# Antibody Fv edits against a bacterial VOC domain-containing protein

Target, a bacterial VOC domain-containing protein: MLHHASFGVSNIQTSSSFYDAVFSALGYSRVWEDLTPGSADQAIGYGPPDSGDKFAIKLRAGAAISGGSGHHLAFAAPSREAVNAFHLAALEHGGVDNGGPGLRPHYGPHYYAAFVIDPDGNHIEAVWKSPSR

Starting Fv, numbered sequentially along each chain: VH: EVQLQESGPSLVKPSQTLSLTCSVTGDAVSNFNWSWIRKFPGNKLEYMGYIGTNGKTLYHPSLKSRISITRDTSKNQYYLQLNSVTTEDTATYYCASPVGRVWGAGTTVTVSS VL: DIVLTQSPATLSVTPGDSVSLSCRASQSVKSYLHWYQQKSHESPRLLIKYASFLDSGIPSRFSGSGSGTDFTLSINSVETEDFGMYFCQQIITRLSTFGGGTKLEIK

Backbone model:
């Protein structure tokens, strides 16, 4: 289905600190990077340790991210505790709260999620869905 | 493994400015949001404000006219400045992460004539 | 601002007793409430996150419950190291607030 996605970021150091922390909470890590000094095309890819990247941040000089109303990206979390840790990590690393961890019954009885805004205004979510809980 | 250490005077006179330093080790000060929290005699905790990774600050409304939180990335430190102190500002002052997972040891400041 | 009222102010118990500490918010904070322990001459220690989730390394005799405005921290079979101050904190607002604390002391 969705193969991969990317966000533009205005500061690769700030955004890599943020995404390293929130993805570590979800069990993801950097799987590649291109941080050549002076490059206008710096980027970092993230994903599960044993697969190719599913998500990347890409340096975009002078450009703000403009996803429009309703834009966001949701990342799979392995547990409710991982959703909680994602939210705390985001708030510590320059993110903004956009809906704290909790059940979202209108999405289903097992939908546990948190919502934050990244340093560039990108809307992100971590979600855990248990088929039996 | 981020560690926080407060430093500054233990005694300040009324009407003076209280200035405290938080030294950060284990990561860059610019990679985190940082806060100041104080505990009064009687164990009441007050969240004074914070500074974000983008340098923007947010302060408790009761302190907004006299508080300043700043940082220096070259020294890996952030600071509290509280102007026009009174004896009611006597407290233990903590530097901390905004959601309270990391705290410094605290420094007790007495405001006394 | 959101006021958190903790009760009782002091709770005197014998080791082995089970206790409950109350935190009541002046308006709903949903589940965005943390509990801290602070012993004499120490920094606060996070015990419970988001009303009911134990922080890493916290003994299972601690538990949290509640949502909205009414929250409870429970200690099943108090141990001697549990004596000290307990604070609740709401994190629904960016400038959080703390409760006035409950002192847990030996009887």
């Amino acid at each position: 289905m969705l193969h991969h996605a990317s966000f533009g970021v205005s500061n690769i150091q700030t955004s890599s600190s943020f995404y390293d922390a929130v993805f570590s909470a979800l069990g993801y890590s950097r799987v590649w990077e291109d941080l050549t000094p002076g490059s206008a095309d710096q980027a970092i890819g993230y994903g599960p340790p044993d697969s190719g990247d599913k998500f990347a941040i890409k340096l975009r000089a002078g450009a703000a991210i403009s996803g429009g109303s309703g834009h966001h990206l949701a990342f799979a979390a392995p547990s409710r505790e991982a959703v909680n840790a994602f939210h705390l990590a985001a708030l510590e690393h320059g993110g903004v709260d956009n809906g704290g961890p909790g059940l979202r019954p209108h999405y289903g009885p097992h939908y546990y999620a948190a919502f934050v805004i990244d340093p560039d205004g990108n809307h992100i979510e971590a979600v855990w869905k248990s088929p039996s809980r | 493994e981020v560690q926080l250490q407060e430093s500054g005077p233990s005694l300040v006179k009324p009407s003076q400015t209280l200035s405290l330093t938080c030294s950060v080790t284990g990561d860059a000060v610019s990679n985190f949001n940082w806060s100041w929290i104080r505990k009064f005699p009687g164990n009441k905790l007050e969240y004074m404000g914070y500074i974000g990774t983008n340098g923007k600050t947010l302060y408790h409304p009761s302190l907004k006219s006299r508080i300043s939180i700043t940082r220096d990335t070259s020294k890996n430190q952030y600071y509290l400045q509280l102007n026009s102190v009174t004896t009611e500002d006597t407290a233990t002052y903590y530097c901390a992460s905004p959601v309270g997972r990391v705290w410094g040891a605290g420094t007790t400041v007495t405001v006394s004539s | 601002d959101i006021v958190l009222t903790q009760s009782p102010a002091t709770l005197s118990v014998t080791p082995g007793d089970s206790v409950s500490l109350s935190c009541r918010a002046s308006q709903s904070v949903k589940s965005y409430l943390h509990w801290y322990q602070q012993k004499s001459h120490e920094s606060p220690r996070l015990l419970i996150k988001y009303a009911s989730f134990l922080d890493s390394g916290i003994p299972s005799r601690f538990s949290g419950s509640g949502s909205g405005t009414d929250f409870t921290l429970s200690i099943n079979s108090v141990e001697t190291e549990d004596f000290g101050m307990y604070f609740c904190q709401q994190i629904i607002t960016r400038l959080s607030t703390f409760g006035g604390g409950t002192k847990l002391e030996i009887k």

All structures and binding changes here were computed from models of the interface, and none was measured.

## Design 1: VH N33K + VL Y50M + VL F53L

With VH N33K + VL Y50M + VL F53L, predicted affinity was far lower than at the start. VH N33 in CDR-H1 had hydrogen-bonded to target L91 and E92. In CDR-L2, VL Y50 had lain against target N84, H87, L88 and P101, with a hydrogen bond to H87, while VL F53 covered target R80 and Y112. The variant could not be placed reliably, so no single edit could be blamed, and none was kept.

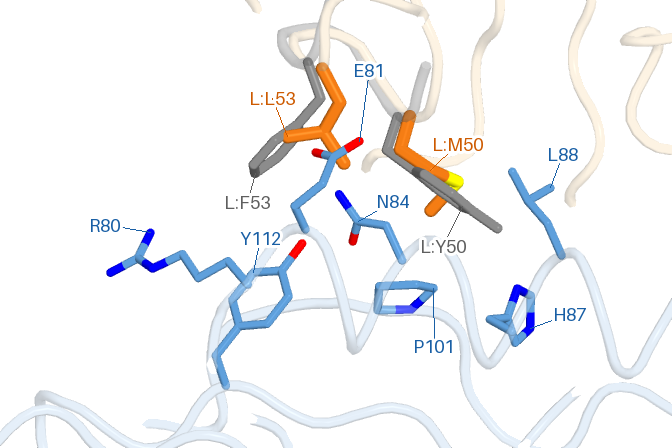
VL Y50M + VL F53L laid onto the earlier pose near target R80, N84, H87 and Y112, with old side chains gray, new ones orange and target residues blue. Throughout, dashed lines are the polar contacts of just the one model drawn; the text follows the consensus of the predictions, so the two can differ.

## Design 2: VL Y32E

VL Y32E, in CDR-L1, scored above the starting design and was carried forward. Glutamate kept the tyrosine's hydrogen bond to the target G100 backbone, but lost contact with target P101 and sat near the like-charged target D97. A salt bridge between VL K49 and target E81 also disappeared. These contacts did not explain the gain.

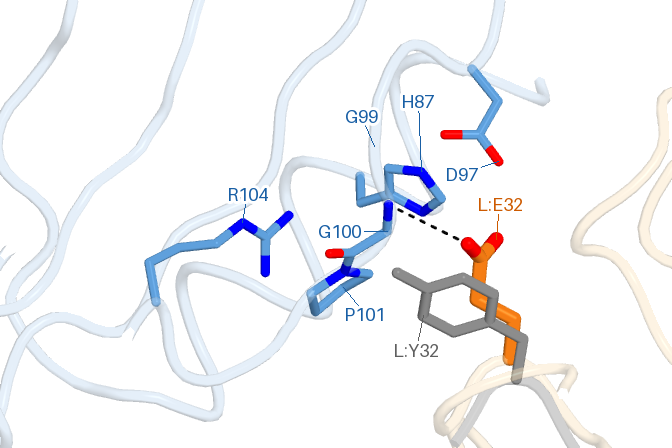
VL Y32E beside target D97, G100 and P101.

## Design 3: VH F32R

The modelled interaction got stronger with VH F32R, which became the best design so far. Like phenylalanine, arginine at this CDR-H1 position rested against target H93, and it added a salt bridge to target E92. Pairing with that acidic helix residue was the likely benefit.

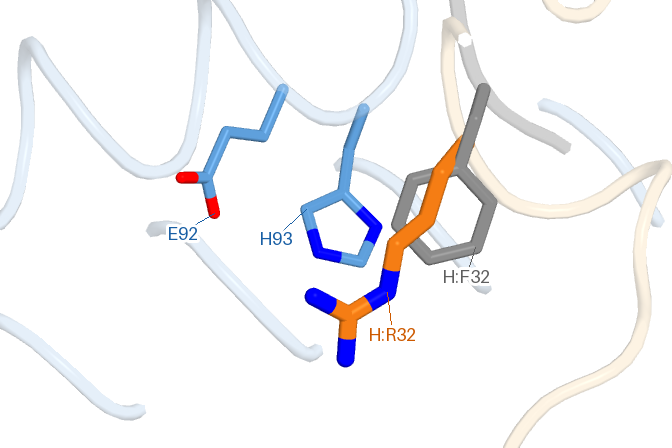
VH F32R with target E92 and H93.

## Design 4: VH N31S + VH P98Y

VH N31S + VH P98Y was expected to enhance affinity, and both edits were kept. In CDR-H1, serine retained a backbone hydrogen bond to target S17 but lost the one to target H93. In CDR-H3, tyrosine leaned on target L91, which proline had only grazed, and neighbouring VH V99 gained a backbone hydrogen bond to target E92. Covering the leucine plausibly helped, although this design could not separate the edits.

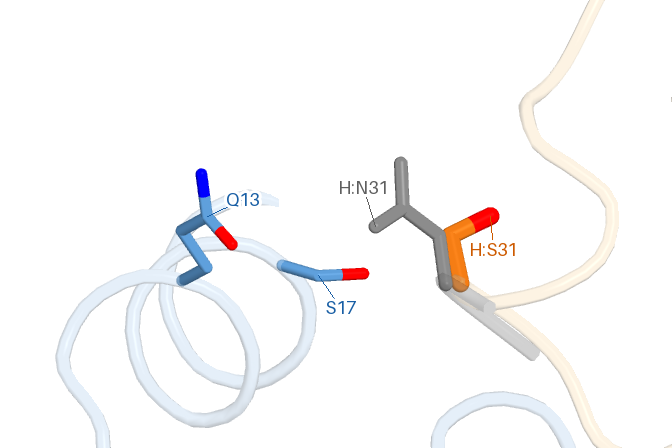
VH N31S near target Q13 and S17.

## Design 5: VH N33Q + VH T53N + VL E32K

VH N33Q + VH T53N + VL E32K ranked far worse than the best design so far and was discarded. It altered three contact points at once: VH N33 at target L91 and E92, VH T53 of CDR-H2 at target H93 and G94, and VL E32 at target G100. Lysine might have complemented target D97, but no dependable pose emerged to show this.

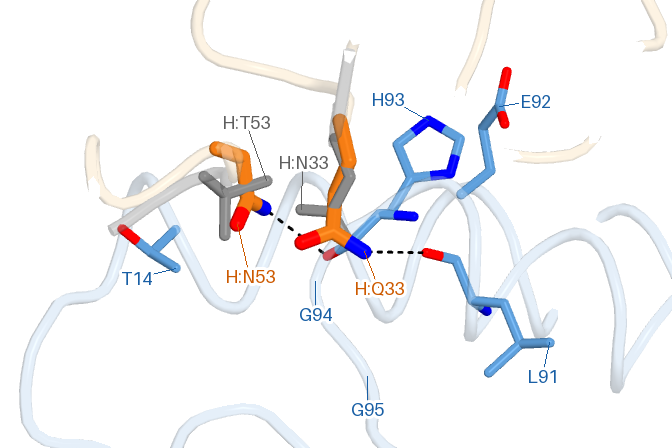
VH N33Q + VH T53N near target L91, E92, H93 and G94.

## Design 6: VH R32H + VL E32Q

Predicted affinity was essentially unchanged by VH R32H + VL E32Q, and neither edit was retained. Histidine stayed against target H93 but gave up the salt bridge to target E92. Glutamine replaced the like-charge pairing with target D97 by a hydrogen bond, while still holding target G100. VL F53 also lost touch with target Y112. Gains and losses may have cancelled.

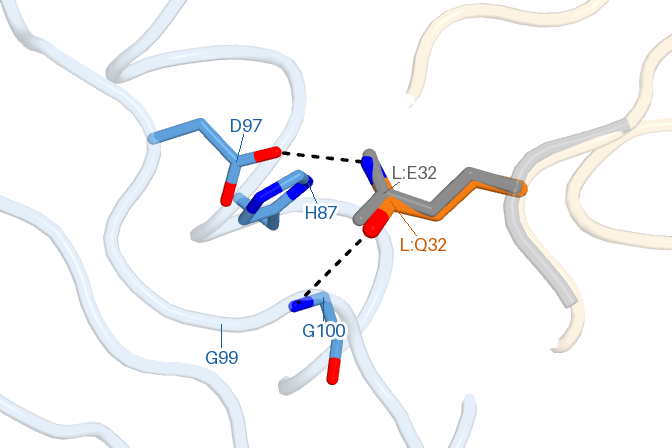
VL E32Q beside target D97 and G100.

## Design 7: VH S31N + VL S31N + VL E32Y

VH S31N + VL S31N + VL E32Y scored above the best design so far, and all three edits went forward. VH N31 regained its backbone hydrogen bond to target H93. VL N31, in CDR-L1, hydrogen-bonded to the backbone of target P101, which serine had scarcely reached. The restored VL Y32 kept the bond to target G100 and now also lay against target D97 and hydrogen-bonded to it. Neutral hydrogen-bond donors seemed to suit this acidic strand and glycine-rich loop, though the gain belonged to the set.

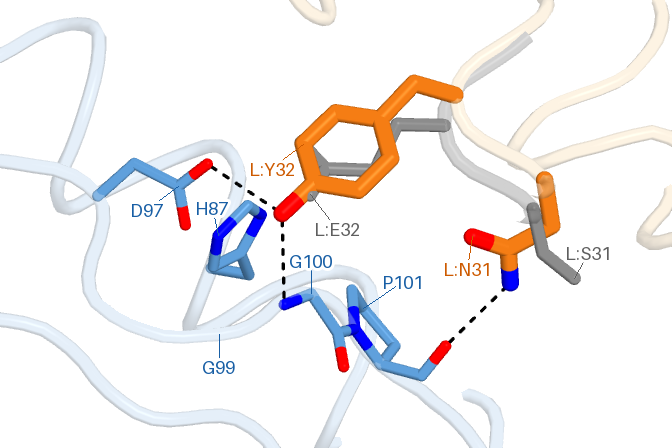
VL E32Y + VL S31N along target D97, G100 and P101.

## Design 8: VH N31S

VH N31S alone ranked about level with the best design so far, so asparagine stayed. Serine lost the backbone hydrogen bonds to target S17 and H93 and only brushed the surface. Those bonds apparently mattered little, which pointed to VH P98Y in design 4 and the VL edits in design 7 as the likelier sources of improvement.

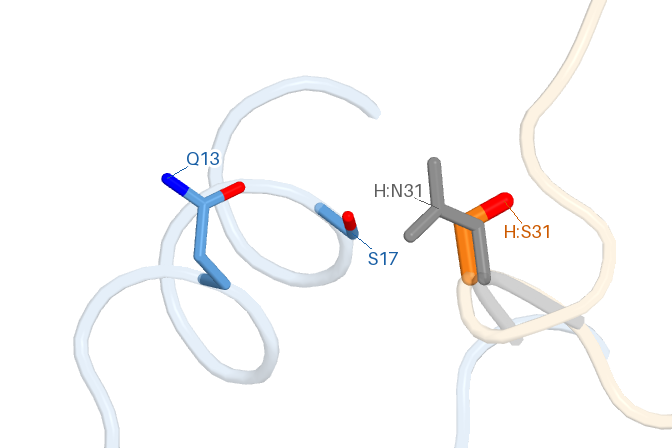
VH N31S next to target Q13 and S17.

## Design 9: VL K49Y

The framework edit VL K49Y left the modelled interaction about as strong as before and was not adopted. Lysine had touched target L88. Tyrosine reached both L88 and N84, and VH Y98 gained a backbone hydrogen bond to target E92. The extra contacts brought no clear advantage, and a positive charge seemed unnecessary here.

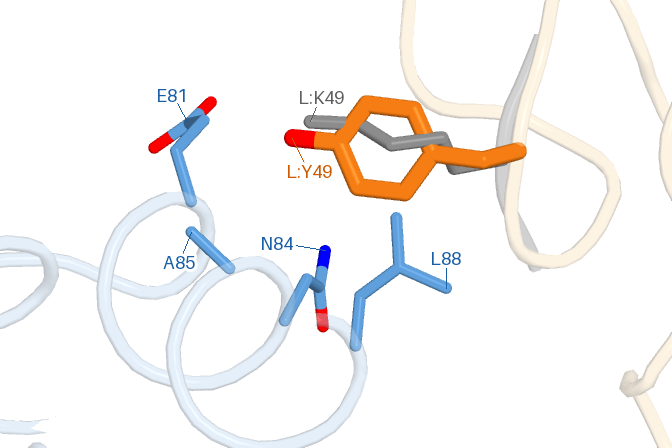
VL K49Y facing target E81, N84 and L88.

## Design 10: VH Y98E + VL Y32F + VL F53L

VH Y98E + VL Y32F + VL F53L was expected to reduce affinity sharply and was dropped. It put a charge where VH Y98 had covered target L91, removed the VL Y32 hydroxyl near target D97 and G100, and took away the VL F53 ring from target R80, N84 and Y112. Any of these could have hurt, and the pose was too uncertain to say which.

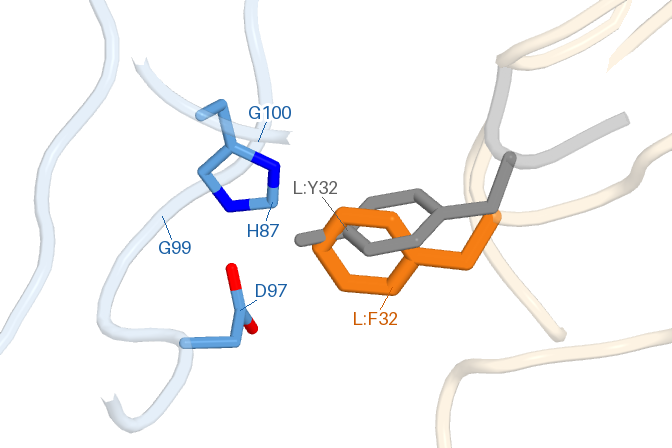
VL Y32F near target D97 and G100.

## Design 11: VH N33S

VH N33S made little difference to predicted affinity, and the best design so far stood. Serine lost the hydrogen bond to the target L91 backbone but preserved the backbone-to-backbone bond with target E92. The bond to L91 therefore looked dispensable.

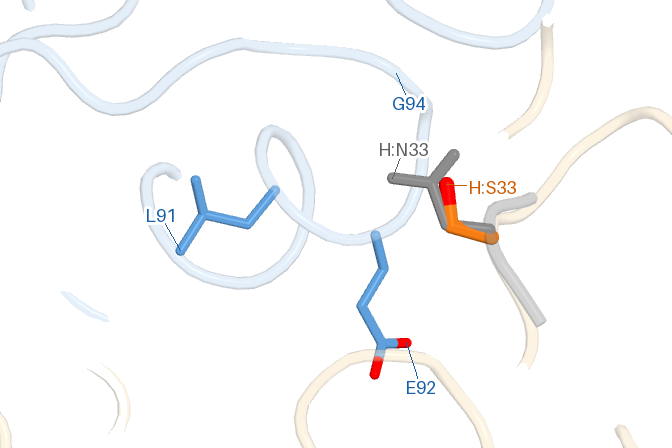
VH N33S beside target L91 and E92.

## Design 12: VL Y32T

With VL Y32T the modelled interaction got weaker, so tyrosine was retained. Threonine made no lasting contact with the target, giving up both target D97 and G100, and VL K49 slipped away from target L88. A hydroxyl on so short a side chain probably could not span the gap.

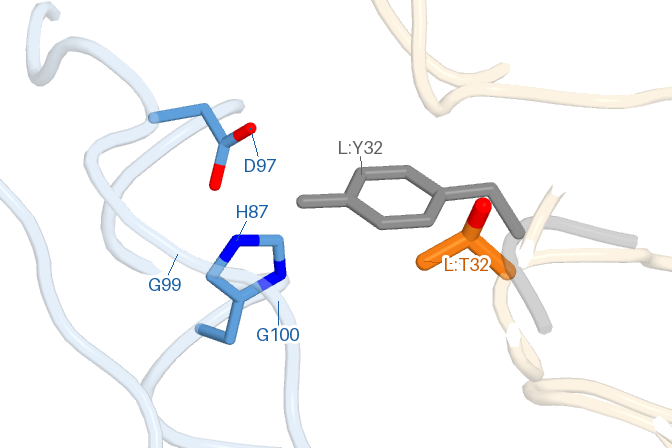
VL Y32T opposite target D97 and G100.

## Design 13: VH R101Y + VL Y50K + VL F53R

VH R101Y + VL Y50K + VL F53R scored far below the best design so far and was set aside. VH R101 in CDR-H3 had rested against target E92, and the two VL rings had covered the target helix from R80 to L88. Flexible, positively charged side chains may have fitted poorly there, especially near target R80. With no trustworthy pose, that remained a guess.

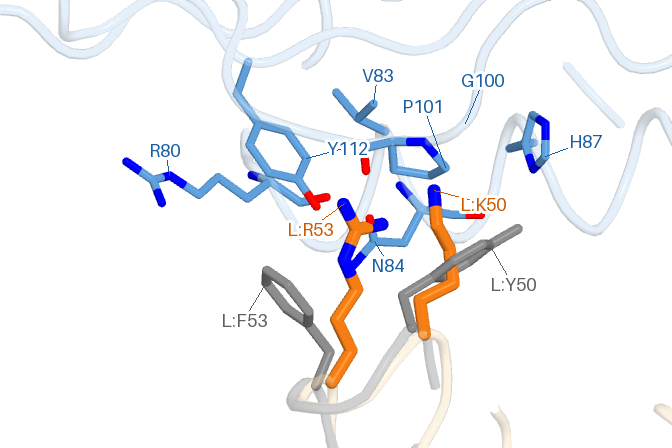
VL Y50K + VL F53R laid onto the earlier pose near target R80, N84, H87 and Y112.

## Design 14: VL Y50Q

Predicted affinity was much lower with VL Y50Q, which was not kept. Glutamine still touched target N84, L88 and P101 but lost both the packing and the hydrogen bond at target H87. VL F53 also came away from target R80. The tyrosine ring and hydroxyl thus appeared central to the interface, consistent with designs 1 and 13, which had also replaced this residue.

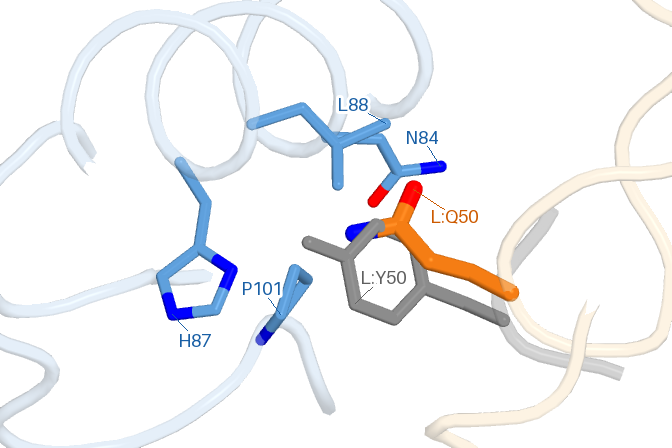
VL Y50Q among target N84, H87, L88 and P101.

## Design 15: VH N33D

VH N33D ranked far worse and was rejected. Aspartate kept the backbone bond with target E92 and lost the bond to target L91, just as the tolerated serine had. Charge was therefore the likelier cause: a carboxylate would be unfavorable beside the L91 backbone carbonyl and acidic E92.

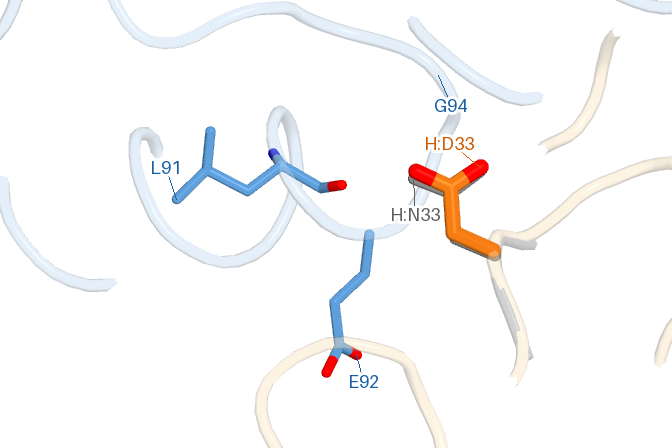
VH N33D beside target L91 and E92.

## Design 16: VL Y32E

VL Y32E now scored below the best design so far and was not taken forward. Glutamate held target G100 but traded the hydrogen bond and packing at target D97 for a like-charge approach, while VH R32 gained a hydrogen bond to target H93. The same edit had ranked better in design 2, when the tyrosine it replaced was not engaging D97. Its effect seemed to depend on the surrounding residues.

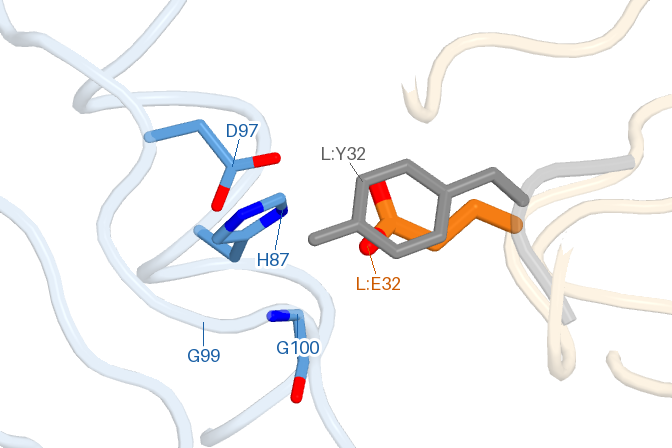
VL Y32E near target D97 and G100.

## The final design

Design 7 was the best overall. It differed from the start by VH F32R + VH P98Y + VL S31N, with far higher predicted affinity and a confidently modelled interface.

Final Fv: VH: EVQLQESGPSLVKPSQTLSLTCSVTGDAVSNRNWSWIRKFPGNKLEYMGYIGTNGKTLYHPSLKSRISITRDTSKNQYYLQLNSVTTEDTATYYCASYVGRVWGAGTTVTVSS VL: DIVLTQSPATLSVTPGDSVSLSCRASQSVKNYLHWYQQKSHESPRLLIKYASFLDSGIPSRFSGSGSGTDFTLSINSVETEDFGMYFCQQIITRLSTFGGGTKLEIK

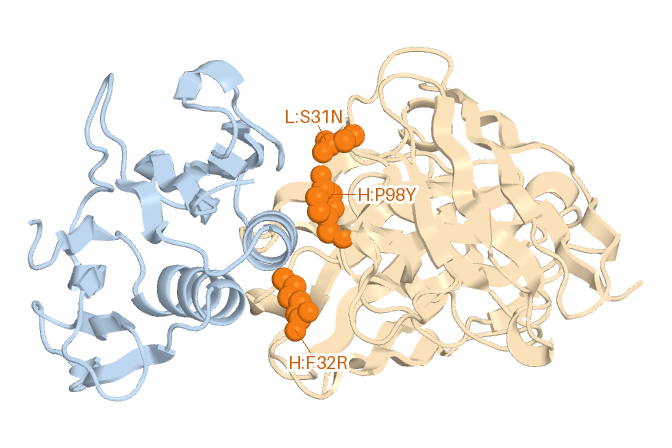
The final complex, with the target pale blue, the binder pale orange and side chains that differ from the start as orange spheres.

## What the predictions favored

On the target helix, the predictions favored tyrosine at VL 50, covering N84, H87 and L88 and hydrogen-bonding to H87. Phenylalanine at VL 53 lay alongside it, though it was never edited alone. Around target L91 and E92, they favored arginine at VH 32 for a salt bridge, a small neutral polar residue at VH 33 and probably an aromatic ring at VH 98.

At target D97, G100 and P101, the preferred pair was tyrosine at VL 32, long enough to reach and donate hydrogen bonds, and asparagine at VL 31, whose own contribution was not isolated. VH 31 and VL 49 tolerated the alternatives tried.

The changes to avoid were replacing VL Y50, placing an acid at VH 33 and shortening VL 32. Glutamate at VL 32 was also disfavored once tyrosine there engaged target D97.